Swaps in a minibinder against a DUF4145 domain-containing protein

The target is a DUF4145 domain-containing protein from Enterobacteriaceae.

Target sequence: MNFYVFMNVAQFDVVPDSMIQIMSTTDNIGAVLRSHLICEQLAEAWVCGICNNENVFGTADDRVKIECNAKLKVARNLGLPIPLYNAMKRLNTLRNLFAHTHQADISDNVIASITDNIRSMSPDRTLVGLADPEIEIYDEDGSVQGRHLFSSTATPGRIKLAVLTAEIIRHTVQKAQEINTARSIADFTMR

Starting binder sequence: MTIEERVELFFKGGMAFFPRKDFKEVLKLAYKLAKKDKRPKYFFTIKLGDDFLYIDTSNKDVLK

Modelled complex:
Amino acid sequence: MNFYVFMNVAQFDVVPDSMIQIMSTTDNIGAVLRSHLICEQLAEAWVCGICNNENVFGTADDRVKIECNAKLKVARNLGLPIPLYNAMKRLNTLRNLFAHTHQADISDNVIASITDNIRSMSPDRTLVGLADPEIEIYDEDGSVQGRHLFSSTATPGRIKLAVLTAEIIRHTVQKAQEINTARSIADFTMR
Amino acid sequence: MTIEERVELFFKGGMAFFPRKDFKEVLKLAYKLAKKDKRPKYFFTIKLGDDFLYIDTSNKDVLK
């Protein structure tokens, strides 16, 4: 893994706005599409980081078009942890469902499936189930405008999805950093 | 990098993970910078067990 190549491909300059839009939208389709795009980019970044090549999927002018499921399988075969692969695949399946039907419901089964995969990575301490994740939204005064608990049945599925997307980001970045062997983005074959 | 340096870096529109133990200090620094900047700032936090995700933006359009 070259963590600096991973971080460069992951597009963390645009991820903050995407995360905020997931939490702020009233549209479940938009929330799922944004969550899926983040996961697809993380999988691409994983592949590029492992291969020490930011251009594995081409340059901006000459992209290699590969479906998300294929990118996820490549990332898995290059050592992306199976629980992260399963979580990202579940999001891709949900996005495909929304594209092919009039359904726009983020089912409790989807949330539970992704949650179980995340729990399997940190069963004792940093689990969504052990520490009830809380989302706080602040206004321009610094006052809390909204608060959501992951465990609450009143919390919309899109908000729970934002928490799970944050967990996927955290675990993917943490694992990429843990297995890093590079000292810079330019650290290739000579070291 | 110090907590203060990290908050100042990401206050320009970014995200970072911090230890949960630093939650109050990070929010205090973010609020202080928002007052100093005199621009509308929006913060989001997601508490994730022993860590939390901090996100900010000055772009109100992303709230829609």

All structures and binding outcomes here come from computational prediction, and none has been measured in an experiment.

1. With p.Thr45Val, the binder likely ranks above the starting design. Position 45 lies in the binder's second strand, which pairs with a target strand. Threonine and valine both make a backbone hydrogen bond to target Glu136 and pack on target Tyr138. The swap exchanges a hydroxyl for a methyl and keeps the branched shape that suits a strand, so a more hydrophobic surface against the tyrosine may be the benefit. Nearby, binder Phe23 now reaches Tyr138, and binder Tyr31 adds contacts with target Asp139 and Glu140, while binder Val62 leaves target Ile20. This mutant becomes the incumbent, the design on which further swaps are made.

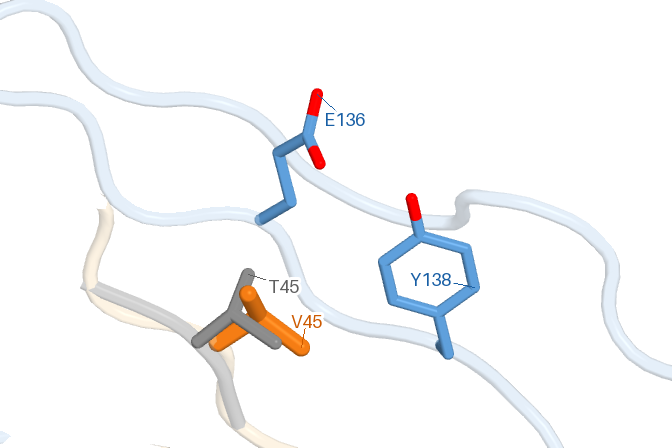
The p.Thr45Val swap beside target Glu136 and Tyr138, with the old side chain in gray, the new one in orange and target residues in blue. These views use one predicted model apiece and draw its polar contacts as dashes; the text goes by what most predictions agree on, which may be fewer bonds.

2. For p.Leu33Ile + p.Leu63Ile, predicted affinity for the target is lower than the incumbent's. Position 33, in the binder's second helix, has no steady target contact with either side chain. Position 63, in the loop at the binder's C-terminus, packs on target Gln145 both before and after. The contacts therefore don't explain the loss. Isoleucine branches closer to the backbone and may fit the binder's own fold less well, but we can't say at which site. Both leucines stay.

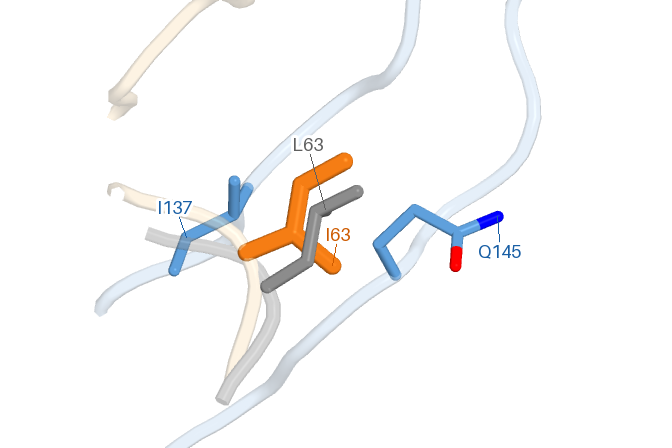
The p.Leu63Ile swap with target Ile137 and Gln145.

3. Engineered into the incumbent, p.Phe23Val + p.Tyr31Val is predicted to tighten binding. Both sites are in the second helix. Val23 gives up the phenylalanine's packing on target Tyr138. Tyr31 was hydrogen-bonded to the backbone of target Asp139 and Gly142 and packed on Glu140 and Gly142; Val31 simply packs on Glu140 and Asp141. Meanwhile binder Ala34 gains contact with Glu140, and binder Phe43 with Asp139 and Glu140. Perhaps removing bulky rings lets this acidic target loop settle closer to the binder, though neither swap can be credited alone. Both are carried forward.

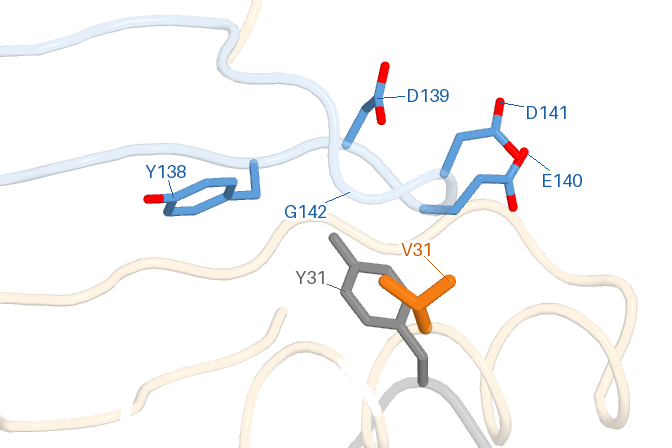
The p.Tyr31Val swap with the target stretch from Tyr138 to Gly142.

4. With p.Phe43Leu, the binder likely ranks far below the incumbent. This second-strand residue keeps its backbone hydrogen bond and its packing with target Tyr138, but leucine no longer reaches target Asp139 or Glu140. Binder Tyr42 also loses Asp139, while Val62 regains target Ile20. Leucine is still hydrophobic, so I suspect that the broad, flat ring is what matters, supporting the spot where the target strand runs into its loop. Phe43 is retained.

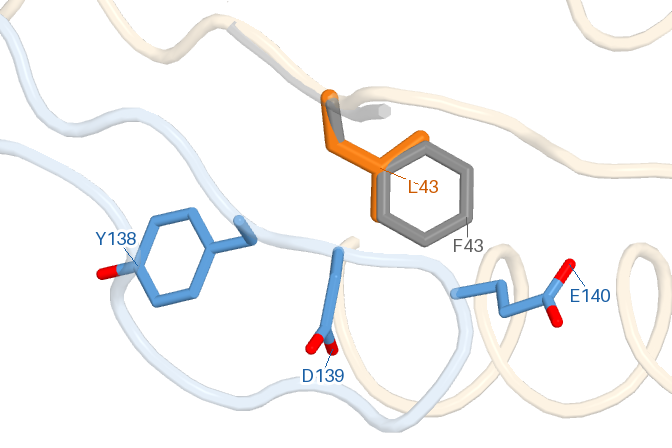
The p.Phe43Leu swap with target Tyr138, Asp139 and Glu140.

5. The p.Phe44Glu + p.Asn59Phe mutant has a far lower predicted affinity than the incumbent, and the complex can no longer be modelled with confidence. In the incumbent, Phe44 projects from the second strand into a hydrophobic patch formed by target Ile20, Met23 and Ile137, whereas Asn59, in a loop, only grazes target Ile20 and Gln21. Burying a carboxylate in that patch should be costly, making Glu44 the likelier culprit, although the new phenylalanine could contribute. Neither swap is kept.

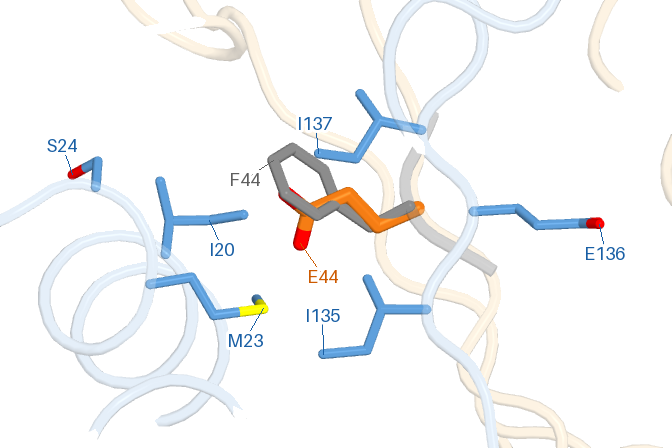
The p.Phe44Glu swap with target residues including Ile20, Met23 and Ile137.

6. Introducing p.Lys47Gln into the incumbent is expected to loosen binding. At this point along the second strand, glutamine preserves the backbone hydrogen bond and the packing with target Glu134, but loses the lysine's salt bridge to target Glu136. Since the strand pairing survives, the simplest reading is that a positive charge is valuable beside these glutamates. Lys47 stays.

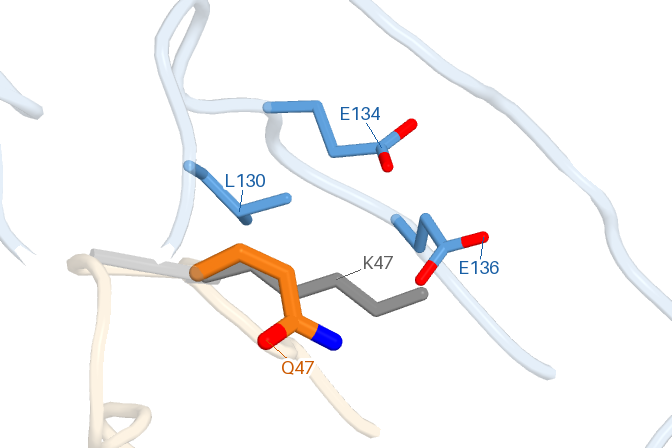
The p.Lys47Gln swap with target Leu130, Glu134 and Glu136.

7. With p.Phe44Glu + p.Ile46Met, the binder likely falls far below the incumbent, and no reliable binding arrangement emerges. The original residues share a face of the second strand: Phe44 covers target Ile20, Met23 and Ile137, and Ile46 covers target Met23, Ile135 and Ala166. Methionine stays hydrophobic but is more flexible, and its own effect is hidden here. Glu44 has now failed with different partners, which strengthens the case against a charge in this patch. The incumbent stands.

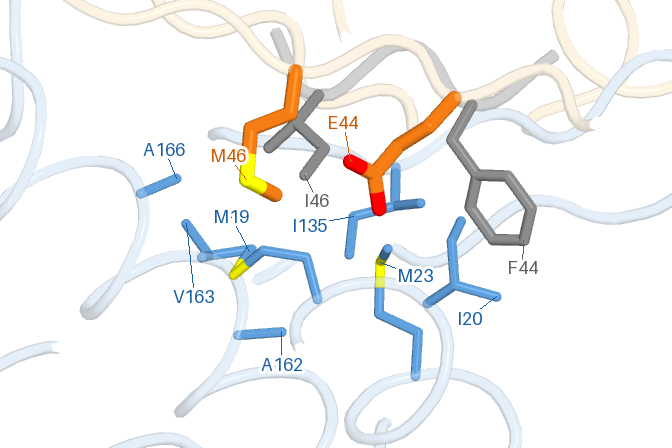
The p.Phe44Glu + p.Ile46Met mutant laid onto the earlier design's pose, with target residues including Ile20, Met23, Ile135 and Ala166.

8. Predicted affinity for p.Phe44Asn + p.Thr57Phe is far lower than for the incumbent, and the binder's placement is again uncertain. Asparagine is neutral, but too small and polar to be a likely substitute for the ring against target Ile20, Met23 and Ile137. Thr57, in the third strand, also packs on Ile20, and a phenylalanine there might crowd it. Position 44 is never changed alone, but the shared result suggests that losing its hydrophobic bulk is damaging with or without an added charge. Both swaps are dropped.

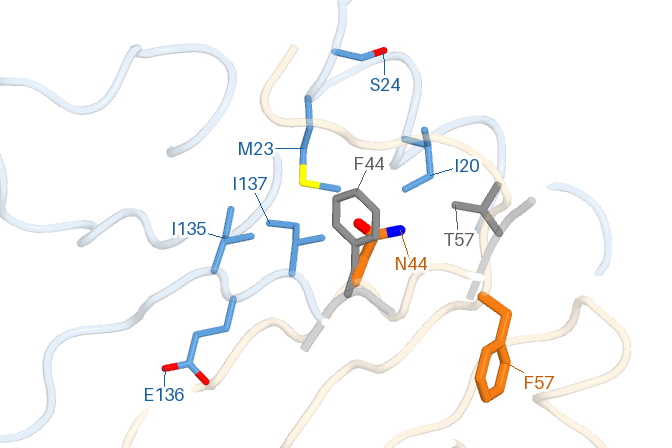
The p.Phe44Asn + p.Thr57Phe swaps with target residues including Ile20, Met23 and Ile137.

9. Placed in the incumbent, p.Val31Asn is predicted to weaken binding greatly. Valine packs on target Glu140 and Asp141; asparagine keeps only Glu140, and binder Ala34 loses its contact with that glutamate. One might expect a polar group to suit so acidic a loop, but the modelled contacts show no hydrogen bond from the amide. A compact nonpolar surface seems to serve better, and asparagine may also unsettle the helix. Val31 remains.

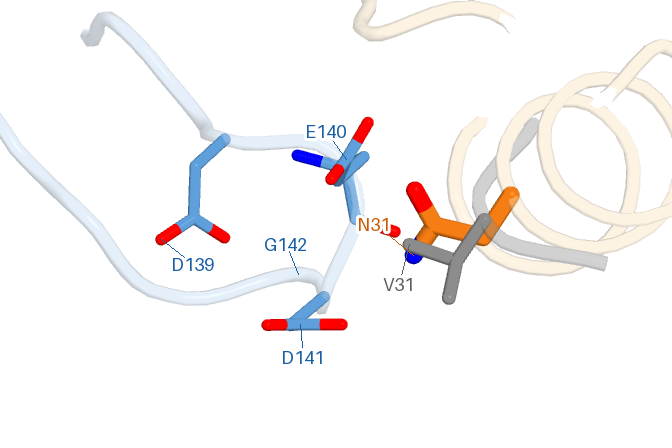
The p.Val31Asn swap with target Asp139, Glu140, Asp141 and Gly142.

10. With p.Leu48Tyr, the binder likely ranks below the incumbent. Leu48, toward the end of the second strand, packs on Ala166 and Glu167 in a target helix. Tyrosine keeps Glu167 and reaches target Pro133 and Arg170, but leaves Ala166. Binder Asp51 stops packing on Arg170, while binder Arg20 gains a salt bridge to target Glu134. The ring may be too large to sit where leucine does, gaining its new contacts at the expense of a better fit. Leu48 is kept.

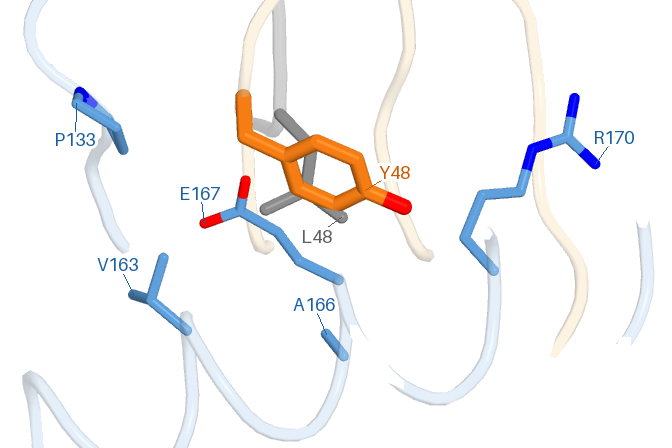
The p.Leu48Tyr swap with target Pro133, Val163, Ala166, Glu167 and Arg170.

11. For p.Leu63Gly, the computed affinity is far lower than the incumbent's. Without a side chain, this loop position no longer packs on target Gln145, and binder Val31 loses target Glu140. New contacts, from binder Met15 to target Ile169 and from binder Leu53 to target Ala166, do not compensate. The drop is large for such modest changes, so the leucine may also hold the binder's tail in place, a role a flexible glycine would fill poorly. The swap is discarded.

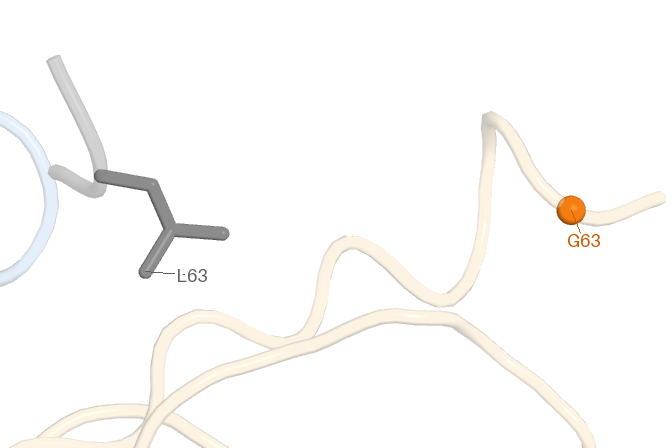
The p.Leu63Gly site, with the old binder laid onto the new pose and no target residue near enough to draw.

12. Built into the incumbent, p.Gly14Arg + p.Phe43Tyr is predicted to strengthen binding. Gly14, in a loop before the first strand, hardly meets target Pro16; arginine packs on it and forms a salt bridge with target Asp17. Tyr43 keeps the backbone hydrogen bond and packing with target Tyr138 but loses Asp139 and Glu140. Leu43 lost those too, so they are unlikely to explain its poor showing by themselves, and keeping a ring may count for more. Elsewhere, binder Arg20 and Lys35 form salt bridges with target Glu134 and Asp141, respectively, and binder Pro40 picks up Glu140 as Val31 and Ala34 release it. Better charge pairing is a plausible source of the gain, but the swaps are not tested separately. This mutant becomes the incumbent.

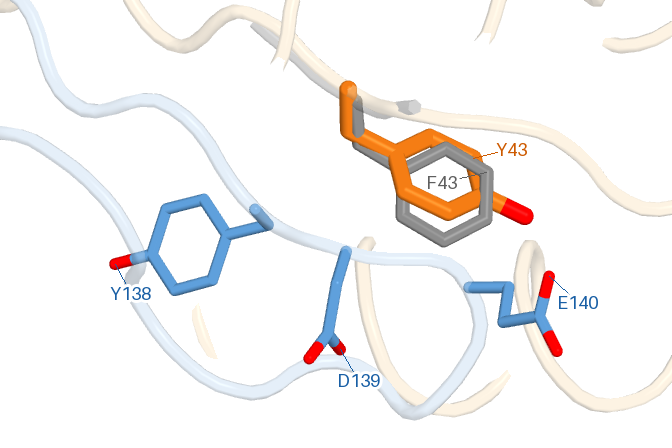
The p.Phe43Tyr swap with target Tyr138, Asp139 and Glu140.

13. With p.Asp22Glu + p.Lys38Gly, the binder likely ranks alongside the incumbent. Neither position 22, in the second helix, nor position 38, in the following loop, touches the target steadily before or after. Binder Pro40 loses its packing on target Glu140 at no evident net cost. These sites away from the interface appear tolerant, but with nothing gained, the incumbent is unchanged.

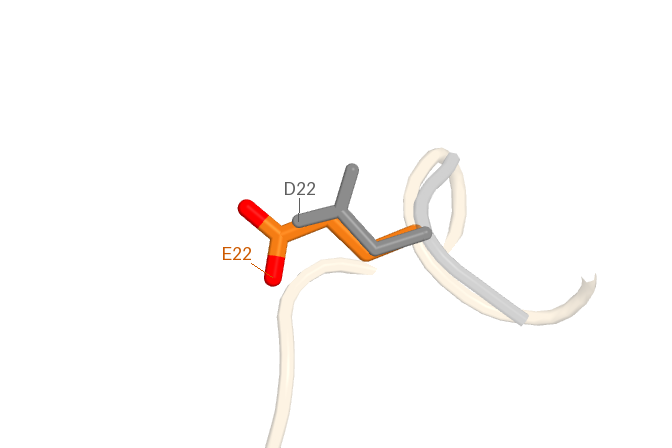
The p.Asp22Glu swap, with no target residue close enough to be shown.

14. The p.Val23Lys + p.Asp56Asn mutant is predicted to bind far more weakly than the incumbent. Val23 only brushes target Tyr138, whereas lysine hydrogen-bonds to it and forms a salt bridge with target Glu136. In the third strand, Asn56 loses the aspartate's marginal contact with target Ile20. Binder Lys47 gains a salt bridge to target Glu134, but those from Arg20 to Glu134 and Lys35 to Asp141 disappear. The added lysine may disturb existing charge pairs, or the loss of Asp56 may affect the binder's fold. Attractive new contacts evidently don't guarantee a better design, and neither swap is adopted.

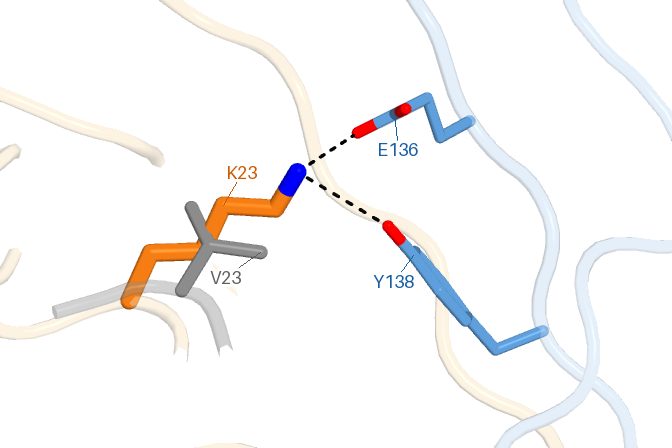
The p.Val23Lys swap with target Glu136 and Tyr138.

15. Added to the incumbent, p.Ile55Leu + p.Asn59Asp is expected to leave binding about the same. Ile55, in the third strand, packs on Pro16, Met19 and Ile20 of a target helix, and leucine keeps all but Ile20. Loop position 59 makes no steady target contact in either form. The helix seems to accept a differently shaped aliphatic group, perhaps because binder Phe44 and Thr57 also cover Ile20. The incumbent is retained.

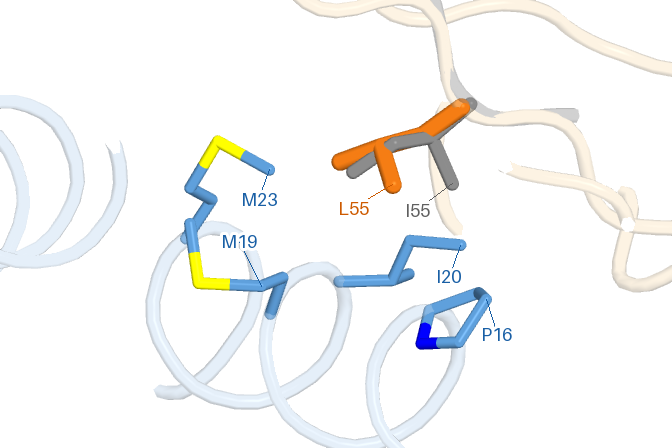
The p.Ile55Leu swap with target Pro16, Met19, Ile20 and Met23.

16. With p.Phe17Tyr + p.Leu48Gly, the binder likely ranks far below the incumbent. Phe17, in the first strand, packs on target Ile169 and Arg170; tyrosine keeps Arg170 and hydrogen-bonds to the backbone of target Ala166, but loses Ile169. Gly48 abandons the leucine's packing on target Ala166, Glu167 and Arg170 and only skims target Leu127 and Pro133. Further away, binder Tyr43 gains target Asp139, Leu63 loses it, and Pro40 loses target Glu140. Both swaps remove packing from the same target helix, which probably outweighs the new hydrogen bond, though the blame can't be divided. Neither is kept.

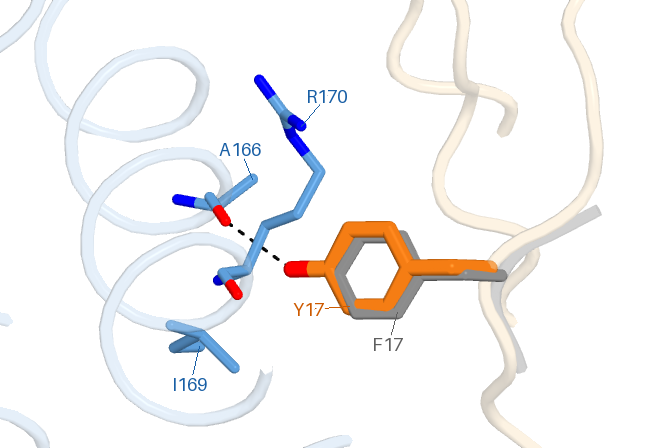
The p.Phe17Tyr swap with target Ala166, Ile169 and Arg170.

The best design overall is mutant 12, carrying p.Gly14Arg + p.Phe23Val + p.Tyr31Val + p.Phe43Tyr + p.Thr45Val. It is predicted to bind far better than the starting design, and its interface is modelled with confidence.

Final binder sequence: MTIEERVELFFKGRMAFFPRKDVKEVLKLAVKLAKKDKRPKYYFVIKLGDDFLYIDTSNKDVLK

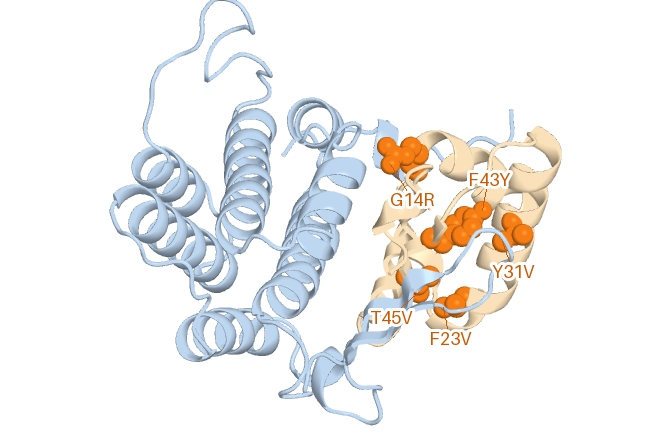
The whole final complex, with the target in pale blue, the binder in pale orange and side chains that differ from the start as orange spheres.

For this target, the predictions favor a binder strand that pairs through positions 43, 45 and 47 with the backbone of target Tyr138, Glu136 and Glu134. On one face, they favor an aromatic ring at 43 and valine at 45 against Tyr138, and a positive charge at 47 beside Glu136. On the other, they favor hydrophobic side chains: Phe44 and Ile46 over the patch around target Ile20, Met23, Ile135 and Ile137, and a medium-sized leucine at 48 against Ala166 and Glu167. Binder Met15, Phe17 and an aliphatic residue at 55 extend this cover over the target helices.

Around that core, the best model has a compact nonpolar residue at 31 against the target's acidic loop and leucine at 63 against target Gln145. Complementary charges line the rim, with binder Arg14, Arg20 and Lys35 meeting target Asp17, Glu134 and Asp141, and binder Asp51 meeting target Arg125 and Arg170. The predictions argue against leucine at 43, asparagine at 31, glutamine at 47, tyrosine at 48 and glycine at 63. On the evidence of paired swaps, they also disfavor polar or charged residues at 44, glycine at 48 and lysine at 23.